Designing a Minibinder for Immunity Protein 53

How does a helical protein grip a surface where greasy side chains lie among acidic ones? This site on Immunity protein 53, from Bacteroidota, mixes leucine, isoleucine and phenylalanine with glutamate and aspartate. A binder must cover the nonpolar groups without stranding the charges away from water.

The target sequence is MKKITVKEPITGETLVLLGQPEDYNGSQGWRIITPEKDSFVMIEQDGTWQVVDDEIHPEIVEAIGKALRTYARYNSLS

The starting binder, 89 residues long, is MRERRRRREREEVRELLKEVEELEKELKEVKKKVKDEEKKYKIEKLIERLEEVIEILKSGGEEVVRRARFWFKFYMWWIREVLDRLLSQ

Predicted starting complex, target first:
């Protein structure tokens, strides 16, 4: 699992989420681990992040998606 | 089987609503005690988000909970983590 640093969009506070890269129907996705060991999958389509099979507040989805993109950028610069 | 699932989902809605309302009450109490105006403003915004969640739970009922129940639990955790970070400054 990977530690994903997310900037909370309302307060600017830094949160740490756990995520894992996961293939979803041929697309690169991310499984986000919730505190109760449940999870959900996020995918990026046409520059927009979405949650599979769920309705989630857009601001939060976008904040997590931005953090995932930042994580991928840093880990690809090695 | 269908009726038992619907009753269980209604119970989940009531329990989630209770949890969210308790968290909102906690935020309101913390806001009263915080002296920093910037922190007060940030807490007020978190309260506004919880009020949106409460409205969704009240108006959406079991159908919304069925599609997004873990999101509500995740969102409550998210709000609590933000609060903890604000208070630790």
């Amino acid at each position: 699992m990977k530690k994903i640093t997310v900037k909370e969009p309302i307060t600017g506070e830094t949160l740490v989420l756990l995520g894992q890269p996961e293939d979803y129907n041929g697309s690169q996705g991310w499984r986000i681990i919730t505190p109760e060991k449940d999870s959900f999958v996020m995918i990026e389509q046409d520059g927009t992040w979405q949650v599979v099979d769920d309705e989630i507040h857009p601001e939060i989805v976008e904040a997590i998606g931005k953090a995932l993109r930042t994580y991928a950028r840093y880990n690809s610069l090695s | 089987m269908r009726e038992r699932r619907r009753r269980r989902e209604r119970e989940e809605v009531r329990e989630l609503l209770k949890e969210v309302e308790e968290l909102e009450k906690e935020l309101k109490e913390v806001k009263k005690k915080v002296k920093d105006e910037e922190k007060k403003y940030k807490i007020e915004k978190l309260i506004e988000r919880l009020e949106e969640v409460i409205e969704i739970l009240k108006s959406g009922g079991e159908e919304v909970v069925r599609r997004a129940r873990f999101w509500f639990k995740f969102y409550m955790w998210w709000i609590r983590e933000v609060l903890d970070r604000l208070l630790s400054q």

All structures and binding effects here are predictions from evaluating computer-built interfaces, not measurements. Replacements are always in the binder, and each design is compared with the working design, the best so far.

Problem. Claim: the R49S, F70W design and the starting binder are predicted to bind about equally. True or false?

Solution. False; the variant is predicted to bind worse. In helix 2, R49 packs on target I10 and forms a salt bridge with target E59, which serine cannot reproduce. In helix 3, F70 rests on target T34, D38 and F40. The variant has no reliable pose, so the fit of the larger tryptophan is unknown.

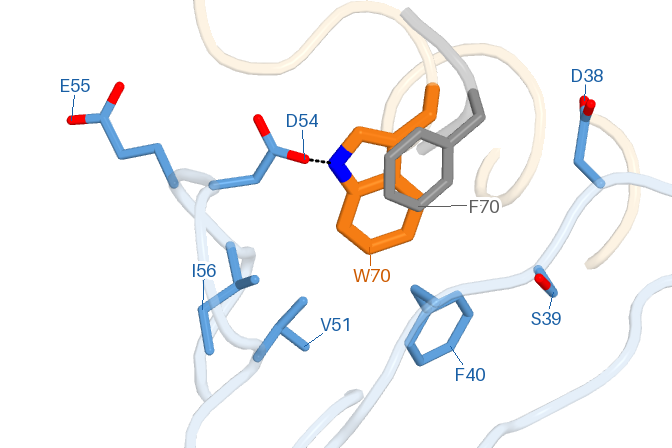
F70W is shown near target D38, F40 and I56, with the old side chain gray, the new one orange and target residues blue. Dashes in these pictures mark polar contacts in a single prediction; only those that persist from model to model count as bonds in the text.

Problem. In the model, do K42H, R67H and F70Y tighten or loosen the complex?

Solution. They loosen it, and its geometry becomes uncertain. K42 in helix 2 pairs with target E13, and R67 in helix 3 with target E55. Histidine is shorter and mostly neutral, so both salt bridges may suffer, though the hydroxyl added at position 70 could also matter.

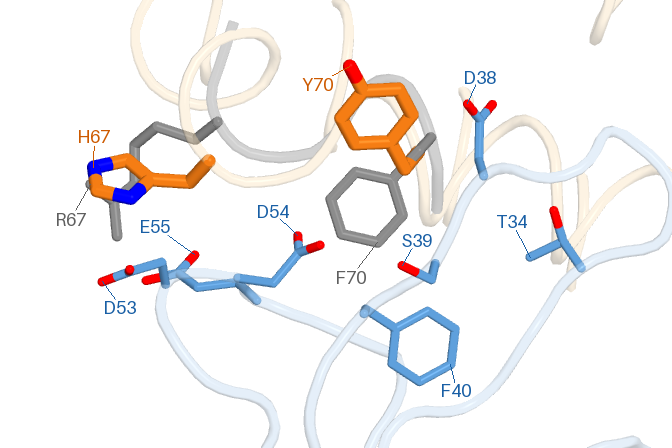
F70Y and R67H are shown with target D38, F40 and E55.

Problem. Could you say whether, after K42F, R67L and L86K, the binder is expected to attach better?

Solution. No, it is expected to attach far less well. Nonpolar groups replace those same two charges, while lysine replaces the helix 3 leucine lying against target E13. With no trustworthy pose, we cannot apportion the loss.

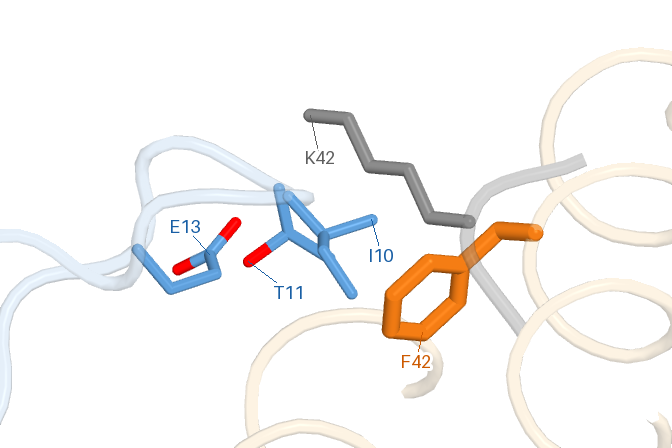
K42F is shown beside target I10, T11 and E13.

Problem. Claim: R49E with R85F leaves predicted binding about the same. True or false?

Solution. False; predicted binding is far worse, without a dependable pose. Glutamate at 49 would plausibly repel target E59. In helix 3, R85 packs on target E13 and hydrogen-bonds to the backbone of target T14, and a phenyl ring offers no such donor.

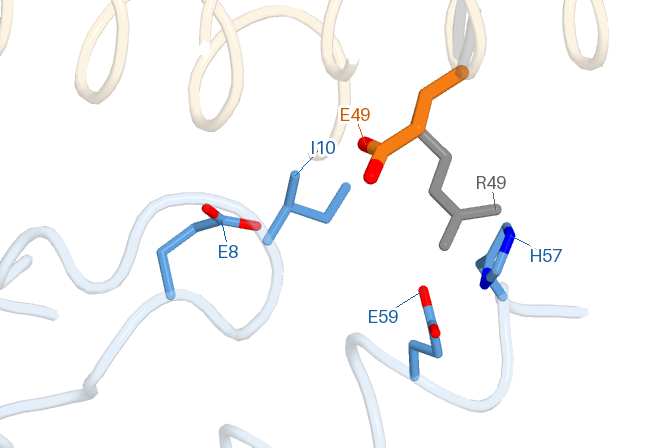
R49E, laid onto the earlier design's pose, is shown with target I10 and E59.

Problem. Do W78H and E81Q tighten or loosen the modelled complex?

Solution. They loosen it greatly, leaving its arrangement unresolved. W78, in helix 3, covers target V6, E8, L15, L17, I60 and I64, whereas nearby E81 only grazes target L15. A smaller, more polar ring on that greasy patch is the likelier cause, though it is not tested alone.

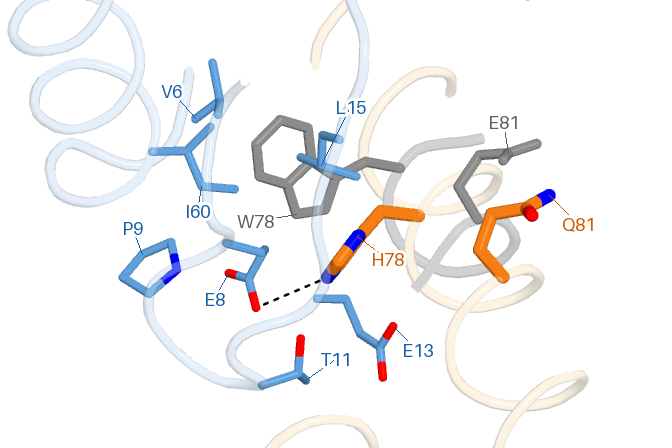
W78H and E81Q are shown near target V6, E8, L15 and I60.

Problem. With R67Y and Q89H, is the binder predicted to attach better?

Solution. No, about as before. Y67 gives up the salt bridge to target E55 and just brushes target D54. At the binder's tail, H89 loses the hydrogen bond to target E13. Neither link seems essential here.

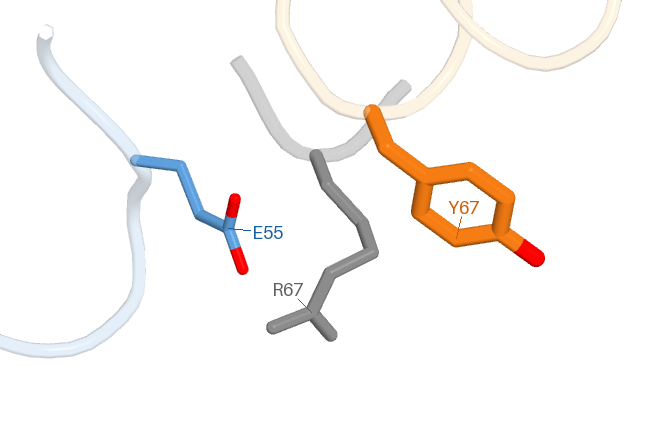
R67Y is shown beside target E55.

Problem. Claim: the E52R, L86A design matches the working design in predicted binding. True or false?

Solution. False; it is predicted to bind worse. E52 in helix 2 hardly reaches target H57, and alanine shortens the side chain that lies against target E13. Lost packing or the reversed charge could be responsible, but no firm pose emerges to tell us.

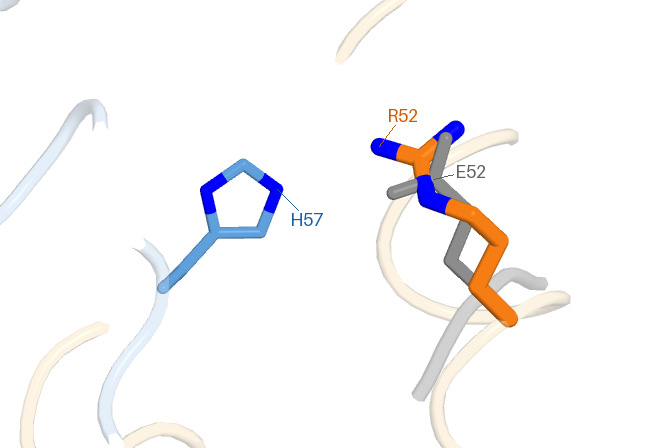
E52R, laid onto the earlier design's pose, is shown with target H57.

Problem. In the computation, do L46G and R67E tighten or loosen the complex?

Solution. They loosen it, and the binder cannot be placed with confidence. L46 only skims target T11, but glycine may destabilize helix 2. E67 would bring a like charge toward target E55, perhaps a greater cost than simply losing the salt bridge.

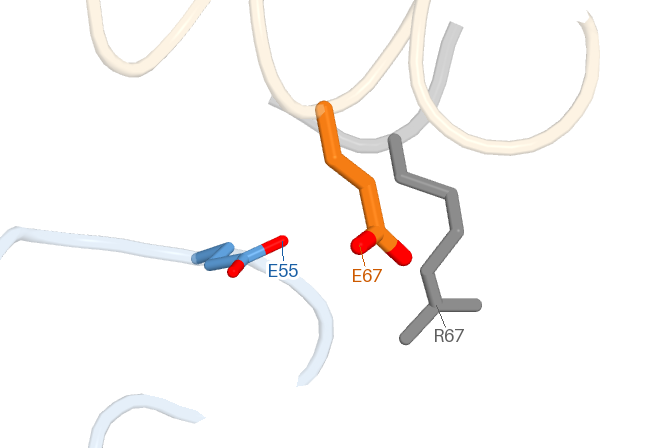
R67E is shown with target E55.

Problem. Would you expect better attachment after K42D and L86M?

Solution. No, the prediction is about as before. D42 still packs on target T11 but loses the hydrogen bond to its backbone and the salt bridge to target E13. M86 touches both residues, which may compensate. The starting binder remains the working design.

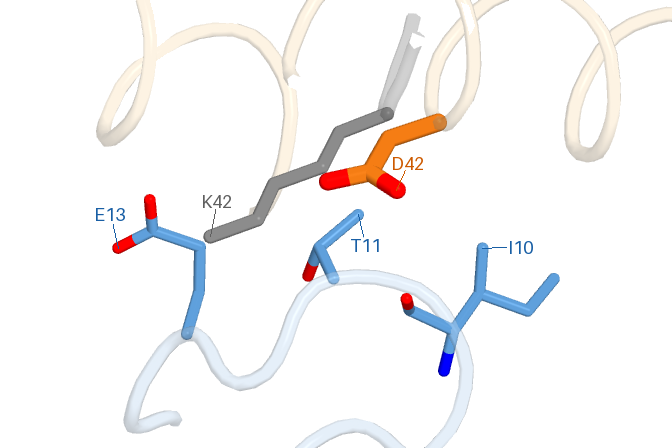
K42D is shown near target I10, T11 and E13.

Problem. Claim: F74S with L86I makes little difference to predicted binding. True or false?

Solution. False; the variant is predicted to bind far better and becomes the working design. In helix 3, F74 packs on target L17, T34 and F40, while S74 scarcely touches target I56 and I60. I86 stays against target E13. Why might losing a ring help? Binder F70, W71 and W77 gain contacts with target I56, E55 and T34, respectively, suggesting that the helix settles differently. Neither replacement can claim the credit alone.

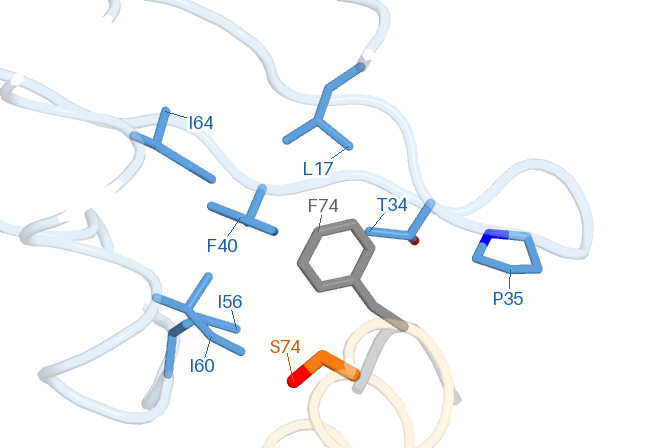
F74S is shown among target L17, T34, F40, I56 and I60.

Problem. Do E81L, V82I and R85H tighten or loosen the predicted complex?

Solution. They tighten it, and all three helix 3 replacements carry forward. L81 gives target L15 a nonpolar partner in place of an acid. I82 keeps target E8 and L15 but leaves T11 and E13. H85 hydrogen-bonds to target E13 and the T14 backbone. Binder L46 gains packing on target I10, while R67 loses its salt bridge. Better matching of greasy and polar groups plausibly explains the gain.

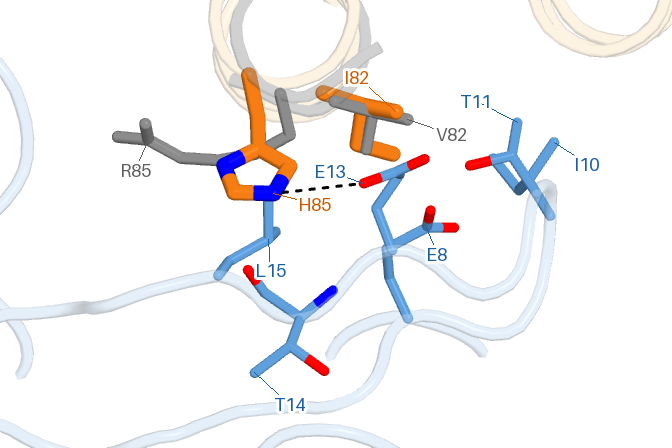
V82I and R85H are shown with target E8, E13, T14 and L15.

Problem. After F70L, I79H and L81I, does the modelled binder attach better?

Solution. No, it attaches less well. L70 touches target E55 in place of F40, D54 and I56. At 79, in helix 3, either side chain only brushes target I10. I81 adds target L17 and P35, but binder W71 loses target I56 and binder W77 loses target L17. Thinner aromatic packing may outweigh the gains.

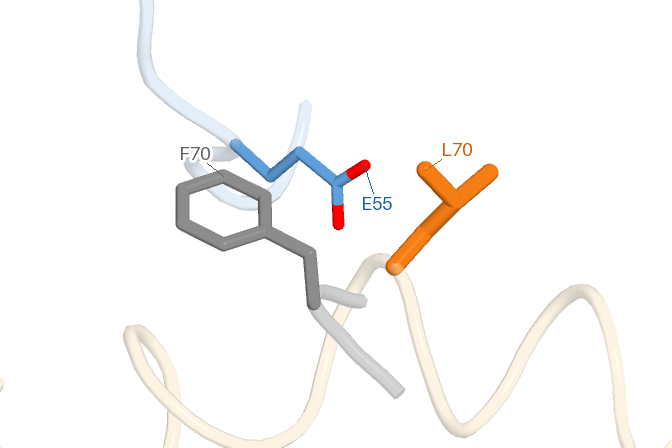
F70L is shown by target E55, with the old binder laid onto the new pose.

Problem. Claim: the F70K, S74W design and the working design are predicted to bind about equally. True or false?

Solution. False; the variant is predicted to bind better and is the new working design. W74 spreads over target T34, D38, S39, F40, D54 and I56, and hydrogen-bonds to D54. K70 packs on target E55, and the R67 salt bridge returns. Tryptophan seems to take over the surface F70 vacates, its ring NH suiting the acidic rim. So the earlier serine result does not mean that position 74 must be small.

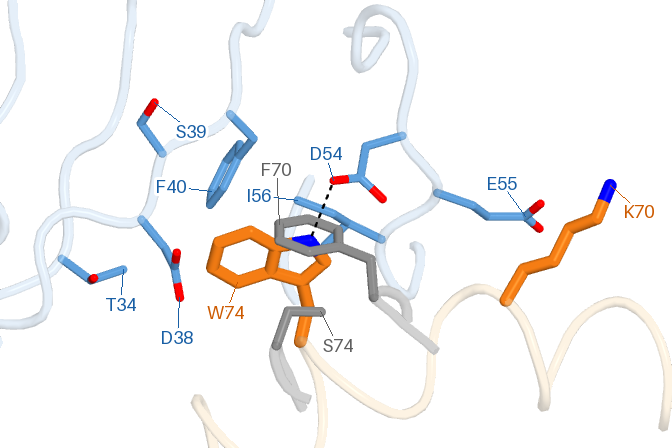
S74W and F70K are shown with target T34, F40, D54, E55 and I56.

Problem. In the model, do R10K, R49K and I56E tighten or loosen the complex?

Solution. They loosen it. Binder positions 10 and 56, in helices 1 and 2, make no lasting target contact before or after. K49 keeps target I10 but loses E59, and R67 loses target E55. New links from binder W71 to the target E55 backbone and from binder K73 to target D38 apparently do not compensate. Effects on the binder's fold are also possible.

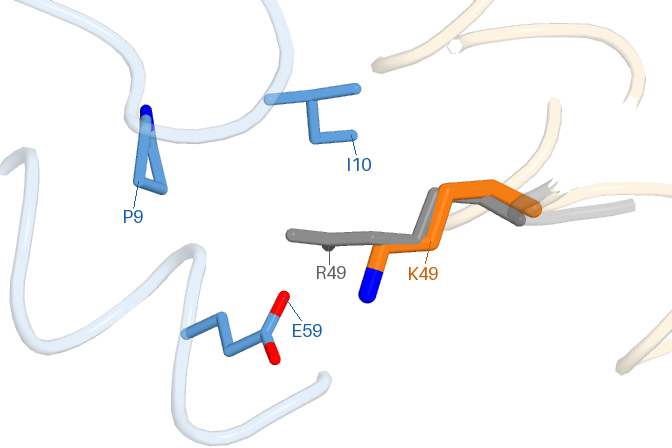
R49K is shown near target I10 and E59.

Problem. Is attachment predicted to improve with R67K and W71I?

Solution. No, it is predicted to weaken. K67 hardly reaches target E55. In helix 3, I71 keeps target E55 and H57 but loses I56, and binder W74 slips off target D38. Since earlier designs tolerate losing the R67 salt bridge, the missing ring may matter more.

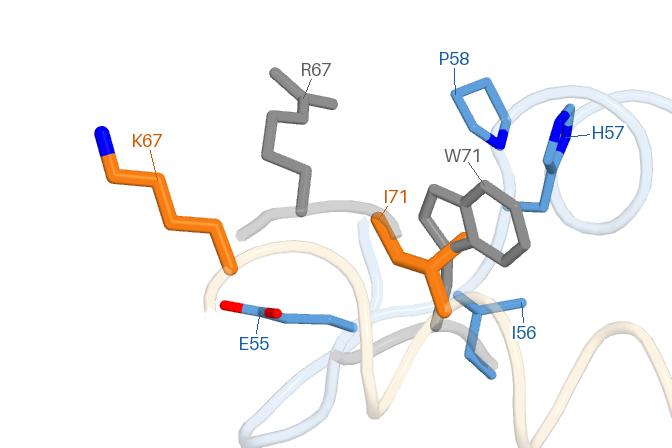
W71I and R67K are shown with target E55, I56 and H57.

Problem. Claim: Y75F, L81E and I82V leave computed binding about unchanged. True or false?

Solution. False; computed binding is far worse. F75, in helix 3, still packs on target H57, and V82 touches more target residues than I82 does. But E81 nearly leaves target L15, and binder L46 loses target I10 and T11, even as binder K70 gains polar links to target D38 and S39. An acid beside the greasy patch may be costly, though the contacts do not explain so large a drop.

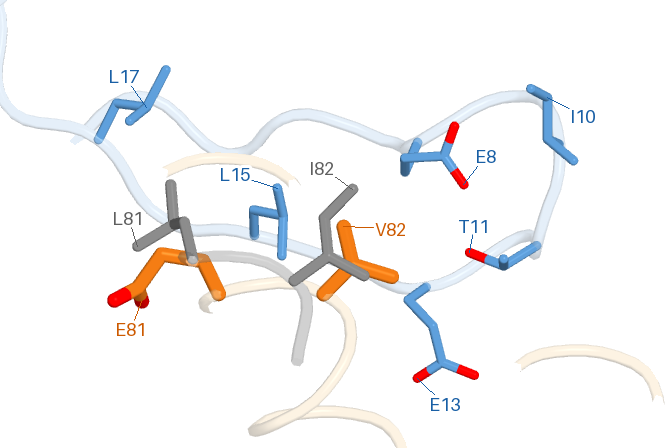
I82V and L81E are shown near target E8, T11, E13 and L15.

Problem. Do K45L and H85K tighten or loosen the modelled complex?

Solution. Neither; it is about unchanged, and the working design stays. In helix 2, L45 packs on target I10 and T11, which lysine only grazes. K85 keeps the hydrogen bond to the target T14 backbone but loses the one to E13, and binder W77 leaves target F40. Gains and losses may cancel.

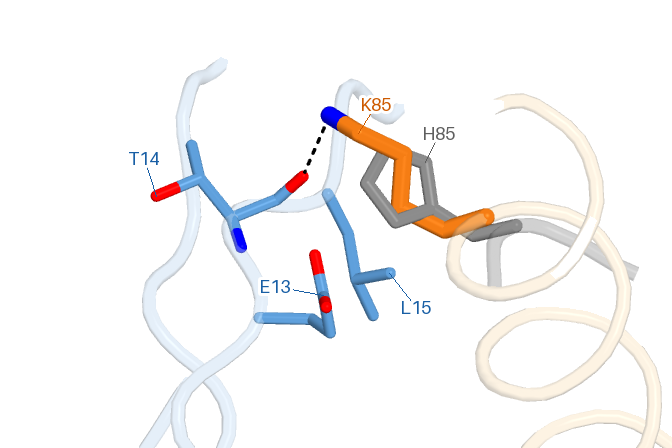
H85K is shown with target E13, T14 and L15.

The best design overall carries F70K, S74W, E81L, V82I, R85H and L86I, with W74 replacing the original phenylalanine by way of serine. It has a confidently modelled interface and is predicted to bind far better than the start.

Its sequence is MRERRRRREREEVRELLKEVEELEKELKEVKKKVKDEEKKYKIEKLIERLEEVIEILKSGGEEVVRRARKWFKWYMWWIRLILDHILSQ

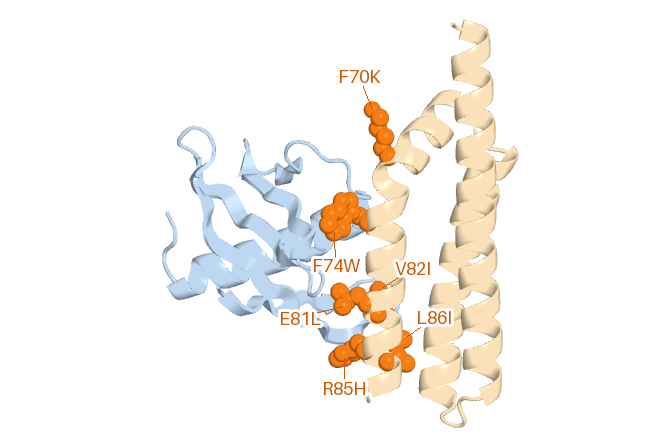
The final complex shows the target in pale blue, the binder in pale orange and the side chains that differ from the start as orange spheres.

What, then, does this target want? The predictions favor large aromatics along binder helix 3: W71 on the target's E55–H57 loop, W74 on F40 and I56 with a hydrogen bond to D54, W77 on L17 and F40, and W78 on L15 and I60. They favor nonpolar side chains at binder positions 46, 81, 82 and 86, and a hydrogen-bond donor at 85 for the target T14 backbone. At the rim, they favor binder R49 facing target E59, while the salt bridges from binder K42 and R67 appear more negotiable.

They suggest avoiding smaller side chains at 71 and 78, acids at 49, 67 and 81, and glycine at 46. Because every replacement arrives with others, these remain inferences about combinations.